# Exploring substitutions in a minibinder against a bacterial toxin

The target is a bacterial toxin.

Target sequence: MYKLSHLAVEDFTAIYEYTLLNFGVIQADKYTEHLESTLQLLSTSPLIGYECLEIASGIRRHDHQHHAIFYRKREQDILVIRILHQQMNHIKHFFEL

Starting minibinder: SEAYFLYKAFRKILKRVVKKYAARPSRKNLRRIKKIARSFKKIARKYLGEDVDINVEGDGLEGFDVEKFMRLLFANDDDDQ

This is the structural model for those sequences.
């Protein structure tokens, strides 16, 4: 089981919108379905991601195609905090509203 | 729940895109709208467990009721009537 922060919900749906507008709806459905499957995998195997100390203690990162998934491992789940494009300045964008 | 918020966010996006294509009707844009209807049906099933009653099968426009789809997509909380 995984939980999304409010910002991660916005990140996830913005990825869908961007992909839809630039590559079409079939590609948008595919990419976001695969991204969600990766979130499910991280929820069952949270140590696959690596510690991302340059962001903060307790934050882990896993890359999925063109995006980096930033999450915190919790006792019974994961909290997905941000899903950012790999080309972004992650320190800058991680803390944006 | 997160599922409901995701559904609402996806639906808002699909409304915006459908309005864009419907503003310039063409065979190409109707096919784009049908693909969006297929995605809407998947999203509703995935996040709400709802089977939206719209025919999206096949590659052509035969059997696709675009007006019914538009009513279903835009009907919820925005319905004045």
């Amino acid at each position: 089981m995984y939980k999304l922060s409010h910002l991660a919900v916005e990140d996830f749906t913005a990825i869908y919108e961007y992909t839809l507008l630039n590559f079409g709806v079939i590609q948008a459905d595919k990419y976001t379905e695969h991204l969600e499957s990766t979130l499910q995998l991280l929820s069952t195997s949270p140590l696959i991601g690596y510690e991302c100390l340059e962001i903060a203690s307790g934050i882990r990162r896993h890359d999925h195609q063109h995006h980096a998934i930033f999450y915190r491992k919790r006792e019974q789940d994961i909290l997905v905090i941000r899903i950012l494009h790999q080309q972004m300045n992650h320190i800058k964008h991680f803390f944006e509203l | 729940s997160e599922a409901y918020f995701l559904y609402k966010a996806f639906r808002k996006i699909l409304k915006r895109v459908v309005k864009k294509y419907a503003a310039r009707p063409s065979r190409k844009n109707l096919r784009r709208i049908k693909k969006i209807a297929r995605s809407f049906k998947k999203i509703a099933r995935k996040y709400l467990g709802e089977d939206v009653d719209i025919n999206v099968e096949g590659d052509g426009l035969e059997g696709f009721d675009v007006e019914k789809f538009m009513r279903l997509l835009f009907a919820n909380d925005d319905d004045d009537q």

All structures and binding effects described here are predicted by computation, and none has been measured.

## 1. What does histidine do in place of Lys46?

Lys46, on the binder's second helix, forms a salt bridge with the target's Glu36.

Result: The substitution is expected to reduce affinity sharply, so the starting design remains the current lead. The variant cannot be placed reliably on the target. Histidine is shorter than lysine and mostly uncharged at neutral pH, so it probably cannot sustain the bridge.

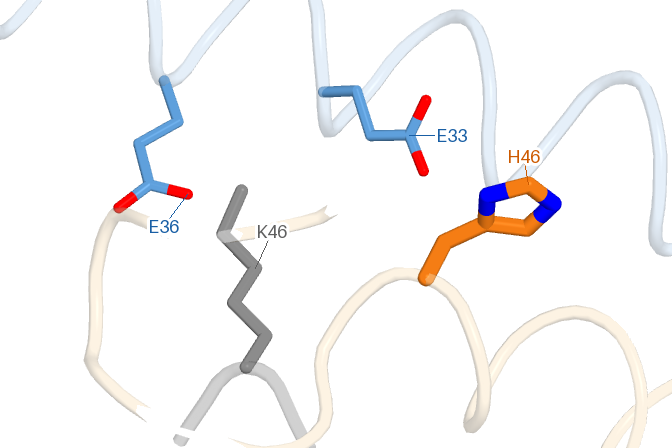
Histidine (orange) in place of binder Lys46 (gray), overlaid on the earlier design's pose, with target Glu33 and Glu36 in blue. Each close-up shows one of several predicted models, with close polar atoms joined by dashes; the text goes by what most predictions agree on, which may be fewer bonds.

## 2. What about tyrosine in place of Lys46?

This variant trades the same lysine, the partner of target Glu36, for an aromatic side chain.

Result: Predicted affinity falls far below that of the current lead, and Lys46 stays. No dependable binding arrangement emerges. Tyrosine can donate a hydrogen bond but has no positive charge, suggesting that both replacements lack lysine's charge or its flexible reach.

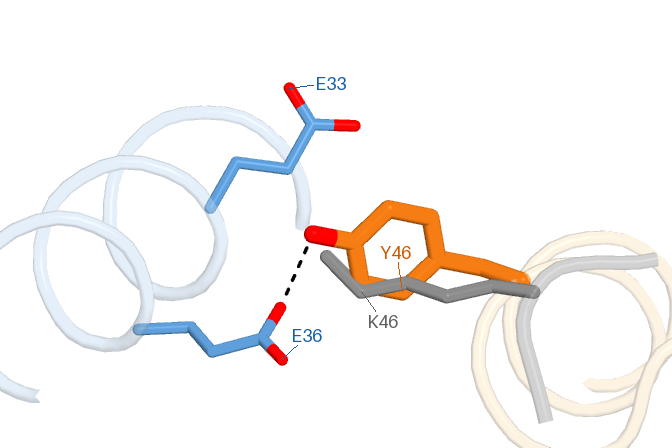
Tyrosine in place of binder Lys46, with target Glu33 and Glu36.

## 3. How does glutamine fare in place of Ile13?

Ile13, on the binder's first helix, rests against Thr13, Tyr16 and Glu17 of a target helix.

Result: Glutamine is expected to reduce affinity greatly and is set aside. How this variant would sit on the target is uncertain. A longer, polar side chain may be hard to bury where the two helices meet.

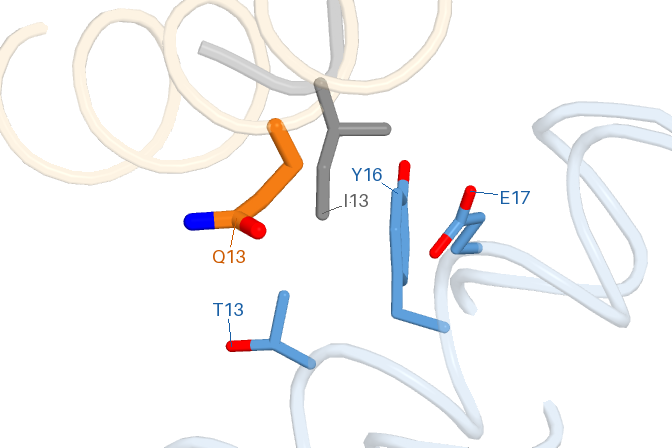
Glutamine in place of binder Ile13, with target Thr13, Tyr16 and Glu17.

## 4. What happens with lysine in place of Arg16?

From the binder's first helix, Arg16 makes a salt bridge to target Glu17.

Result: Expected affinity is about the same, and the current lead is retained. Lysine forms the same bridge, while binder Leu6 picks up a contact with target Leu4. Either positive side chain seems able to serve here.

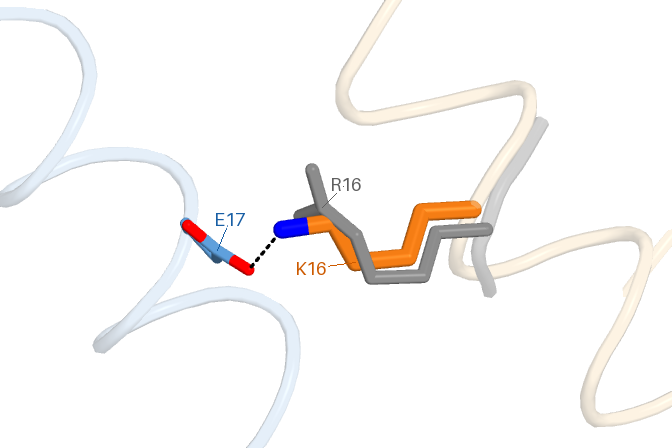
Lysine in place of binder Arg16, with target Glu17.

## 5. What does alanine do in place of Ile13?

The binder's isoleucine, which touches target Thr13, Tyr16 and Glu17, is cut back to a single methyl group.

Result: This is expected to enhance affinity, and the variant becomes the current lead. Alanine still meets target Tyr16 and Glu17, though not Thr13. Binder Phe10 trades target Thr13 for Thr32, binder Glu2 gains target Tyr2, and binder Leu6 reaches target Glu36. A small, helix-friendly residue plausibly lets the whole helix settle into a better fit.

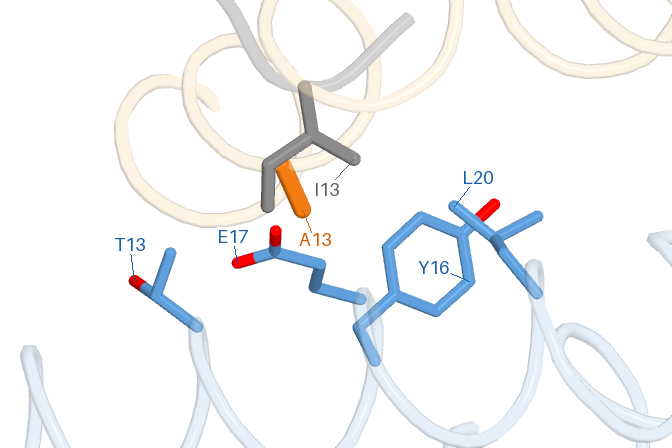
Alanine in place of binder Ile13, with target Thr13, Tyr16, Glu17 and Leu20.

## 6. How does tyrosine fare in place of Glu2?

Near the start of the binder's first helix, Glu2 lies against a target strand, touching its Tyr2 and Lys3 and hydrogen bonding to the backbone of its Leu4.

Result: The substitution is expected to reduce affinity, so Glu2 stays. The new tyrosine retains only the contact with target Lys3. Losing the backbone hydrogen bond, along with a negative charge beside that lysine, is the likely cost.

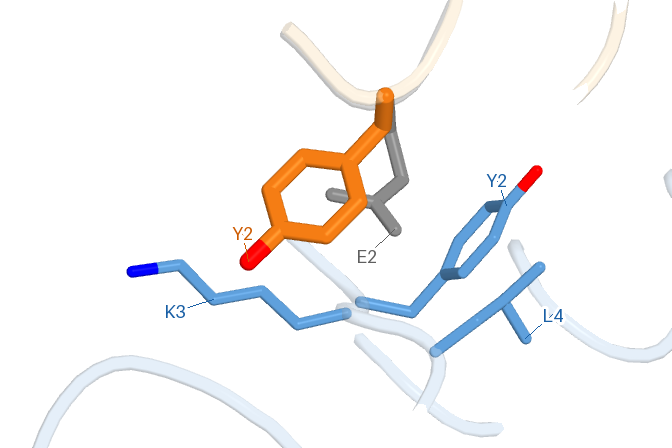
Tyrosine in place of binder Glu2, with target Tyr2, Lys3 and Leu4.

## 7. What happens with glutamine in place of Leu6?

Leu6, on the binder's first helix, sits between Leu4 of the target strand and the target's helical Phe12 and Glu36.

Result: A large drop in affinity is predicted, and the current lead stands. Glutamine hydrogen bonds to target Tyr2 but gives up leucine's packing, and binder Glu2 loses touch with that tyrosine. The polar bond apparently cannot repay the loss of hydrophobic contact.

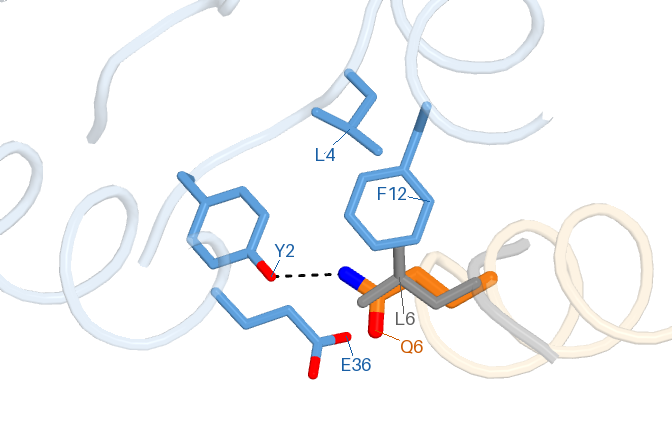
Glutamine in place of binder Leu6, with target Tyr2, Leu4, Phe12 and Glu36.

## 8. What about tyrosine in place of Ala13?

The binder's Ala13 nestles against target Tyr16 and Glu17, and this variant puts an aromatic ring there.

Result: Tyrosine is expected to reduce affinity severely, so alanine is kept. The prediction yields no trustworthy complex. The ring probably needs more room than the space between the helices allows.

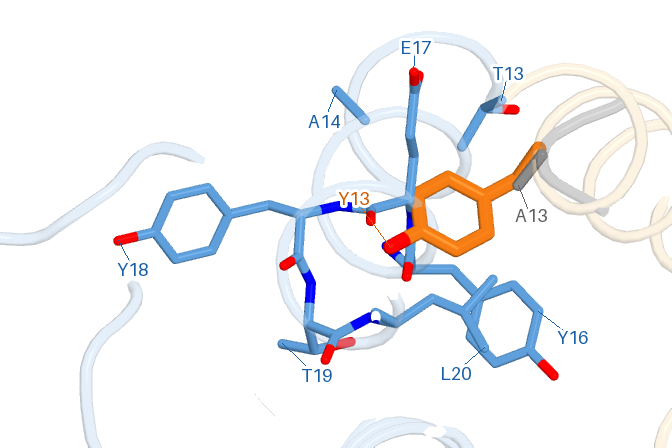
Tyrosine in place of binder Ala13, overlaid on the earlier design's pose, with target Thr13, Ala14, Tyr16, Glu17, Tyr18, Thr19 and Leu20.

## 9. What does methionine do in place of Leu14?

In the current lead, Leu14 on the first helix contacts target Tyr16 and Leu20.

Result: Predicted affinity rises, and Met14 joins Ala13 in the current lead. Methionine keeps the contact with target Tyr16, while Ile36 on the binder's second helix now meets target Leu20. Binder Glu2 also gains a salt bridge to target Lys3. The flexible, unbranched chain may help neighbouring residues adjust.

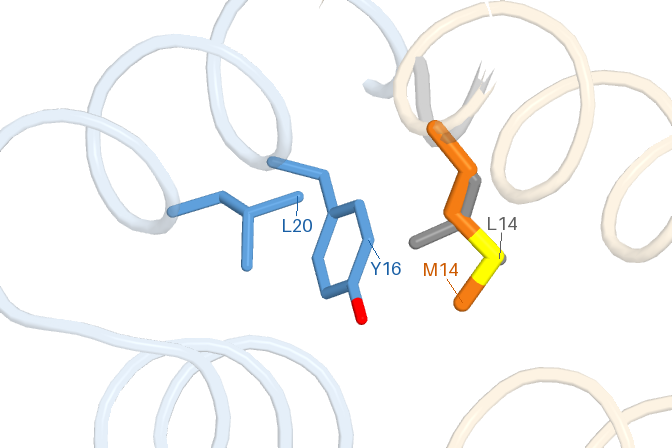
Methionine in place of binder Leu14, with target Tyr16 and Leu20.

## 10. How does serine fare in place of Lys12?

Lys12, on the binder's first helix, leans on target Thr13.

Result: Affinity is expected to hold about steady, and the substitution is not carried forward. Serine only grazes the threonine, which suggests that lysine's contact contributes little.

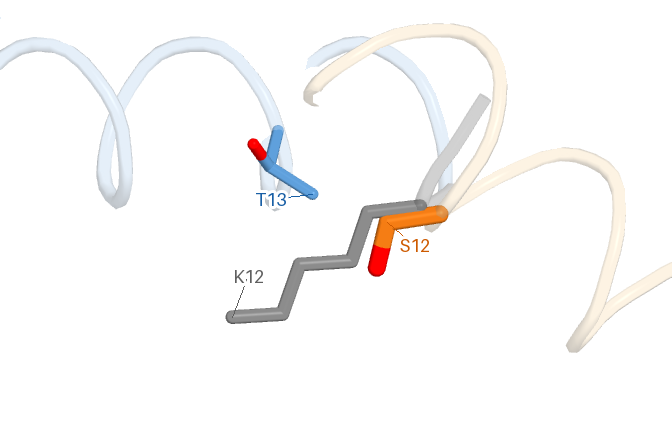
Serine in place of binder Lys12, with target Thr13.

## 11. What happens with tryptophan in place of Leu6?

Here a much larger hydrophobic residue replaces the binder leucine that contacts target Leu4, Phe12 and Glu36.

Result: Tryptophan is expected to reduce affinity, so Leu6 remains. The ring keeps those partners, reaches target Leu39, and both touches and hydrogen bonds to target Tyr2. However, binder Glu2 loses its packing against target Tyr2 and Leu4, and binder Ala9 shifts from target Thr13 to Phe12. The extra bulk seems to win local contacts by unsettling its neighbours.

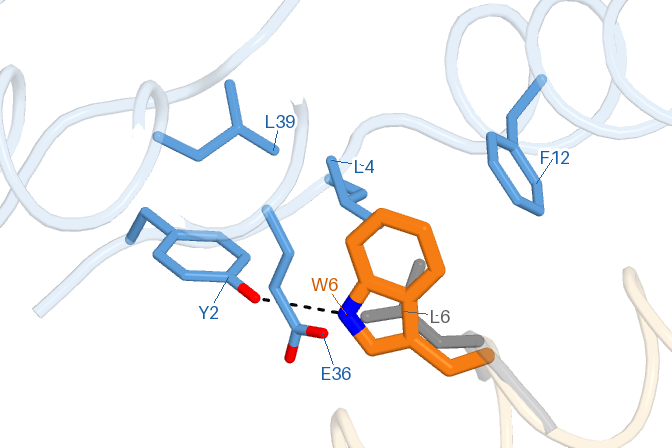
Tryptophan in place of binder Leu6, with target Tyr2, Leu4, Phe12, Glu36 and Leu39.

## 12. What does lysine in place of Arg16 do in this background?

The substitution returns in a binder that now carries Ala13 and Met14. Its Arg16 lies along target Glu17 and forms a salt bridge with it.

Result: No appreciable change in affinity is predicted, and arginine stays. Lysine reproduces both interactions, again suggesting that charge matters more here than the group carrying it.

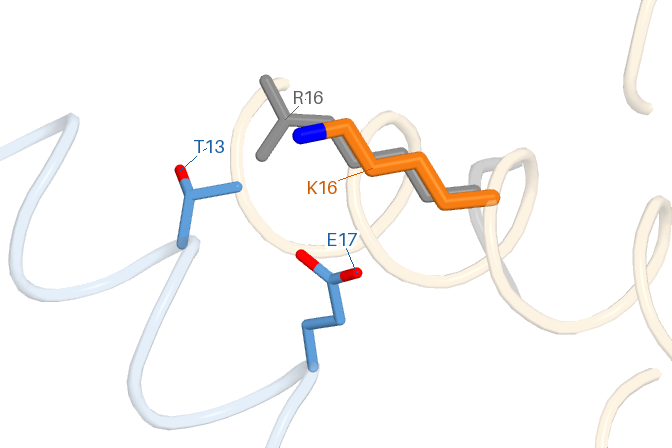
Lysine in place of binder Arg16, with target Thr13 and Glu17.

## 13. What about leucine in place of Ala13?

This variant puts a medium-sized hydrophobic side chain where the binder's alanine meets target Tyr16 and Glu17.

Result: Leucine is expected to reduce affinity steeply, leaving the current lead as it is. Its binding geometry cannot be predicted with confidence. Isoleucine, which is the same size, is accommodated in the starting design, so shape probably matters too: leucine branches farther from the backbone, where it may collide with the target.

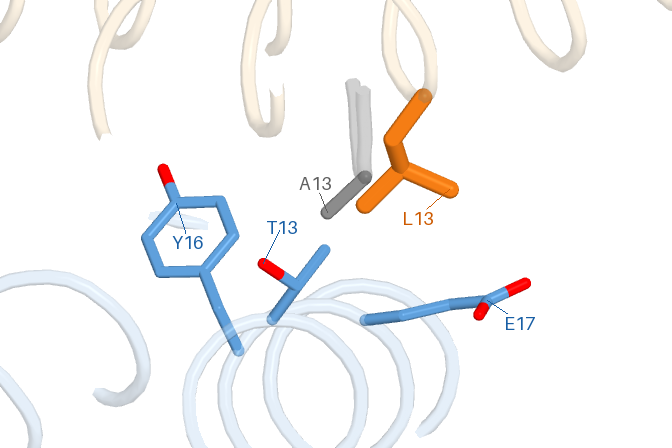
Leucine in place of binder Ala13, with target Thr13, Tyr16 and Glu17.

## 14. How does lysine fare in place of Ile43?

Ile43, on the binder's second helix, makes only glancing contact with target Tyr16 and Asp29.

Result: Lysine is expected to enhance affinity and enters the current lead. It lies against target Tyr16 and forms a salt bridge with target Asp29. The site appears to suit both parts of lysine, offering a ring for its hydrocarbon stem and an acid for its charged tip.

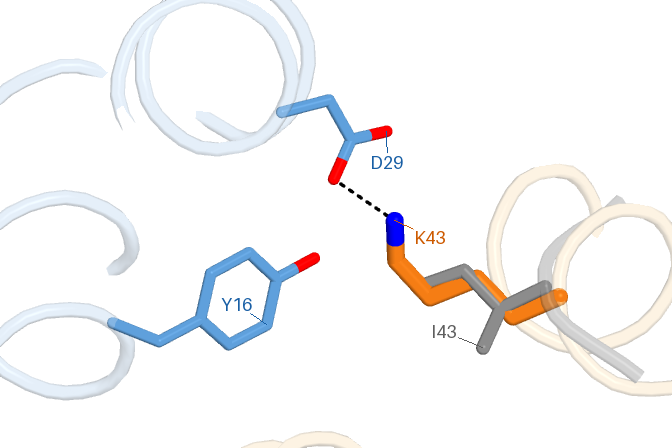
Lysine in place of binder Ile43, with target Tyr16 and Asp29.

## 15. What does tyrosine do in place of Phe10?

Phe10, on the binder's first helix, sits among target Phe12, Tyr16 and Thr32. Tyrosine adds a hydroxyl to its ring.

Result: Predicted affinity is essentially level, so Phe10 is retained. The ring keeps its partners and adds hydrogen bonds to target Thr32 and Glu36, but binder Glu2 loses its salt bridge to target Lys3. That loss, or the cost of stripping water from the hydroxyl, may cancel the gain.

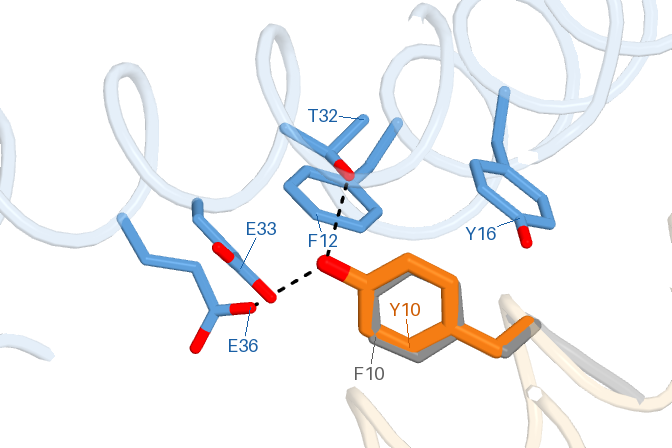
Tyrosine in place of binder Phe10, with target Phe12, Tyr16, Thr32, Glu33 and Glu36.

## 16. What happens with arginine in place of Ala44?

Ala44, on the binder's second helix, has no consistent partner on the target.

Result: The substitution is expected to leave affinity much as it is, and is not adopted. Arginine finds no lasting partner either, and binder Lys20 loses contact with target Leu21. Added positive charge seems to offer little unless it reaches an acidic group.

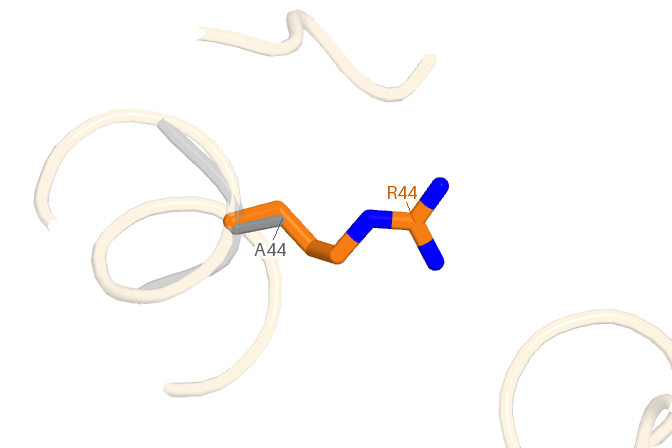
Arginine in place of binder Ala44, with no target residue close enough to be drawn.

## 17. What about tyrosine in place of Phe5?

Phe5, on the binder's first helix, just brushes target Val9.

Result: Expected affinity is about unchanged, and the current lead stands. Tyrosine makes the same marginal contact, while binder Tyr21 takes over from binder Lys20 against target Leu21. The position probably lies too near the edge of the interface for a hydroxyl to matter.

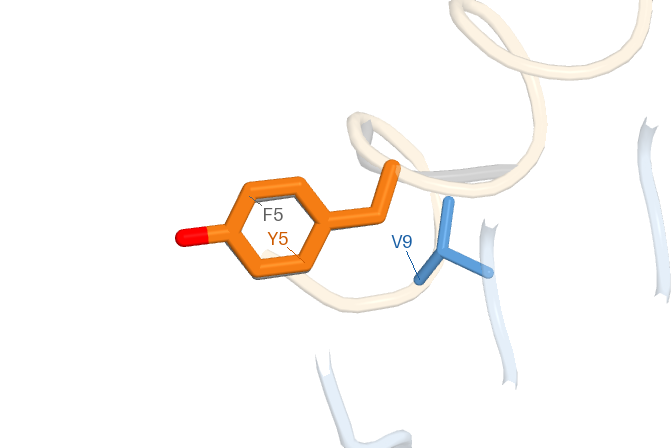
Tyrosine in place of binder Phe5, with target Val9.

## What this target wants from a binder

The best design overall is variant 14, with alanine in place of Ile13, methionine in place of Leu14 and lysine in place of Ile43. Its interface is modelled with confidence, and its predicted affinity is far higher than that of the starting design.

Final sequence: SEAYFLYKAFRKAMKRVVKKYAARPSRKNLRRIKKIARSFKKKARKYLGEDVDINVEGDGLEGFDVEKFMRLLFANDDDDQ

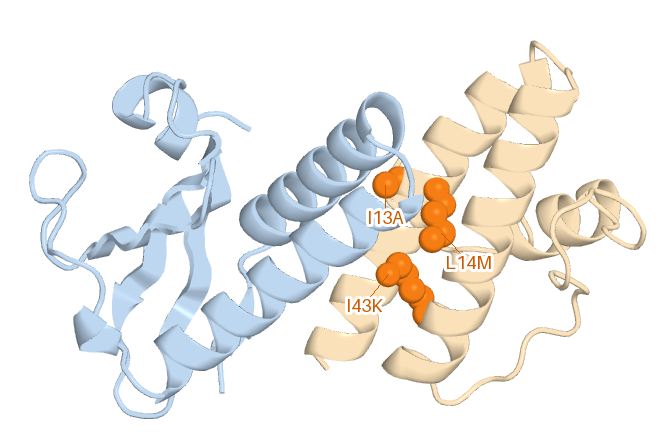
The final complex, with the target in pale blue, the binder in pale orange and the side chains that differ from the start as orange spheres.

The predictions favor a closely fitted hydrophobic face on the binder's first helix. That means leucine at position 6 against target Leu4 and Phe12, phenylalanine or tyrosine at 10 against target Phe12 and Tyr16, a small alanine at 13, and methionine at 14 beside target Tyr16.

Around that face, they favor charges with specific partners: binder Glu2 at target Lys3 and the Leu4 backbone, arginine or lysine at 16 for target Glu17, and lysine at 43 for target Asp29. Lysine is also preferred at binder position 46, though it is tested only in the starting design. In the final complex, binder Tyr47 hydrogen bonds to target Glu36 and the Lys46 bridge is not seen.

Binder positions 5, 12 and 44 appear indifferent to the substitutions tried. The predictions argue against glutamine, leucine or tyrosine at 13, glutamine or tryptophan at 6, and aromatic rings in place of the charges at 2 and 46.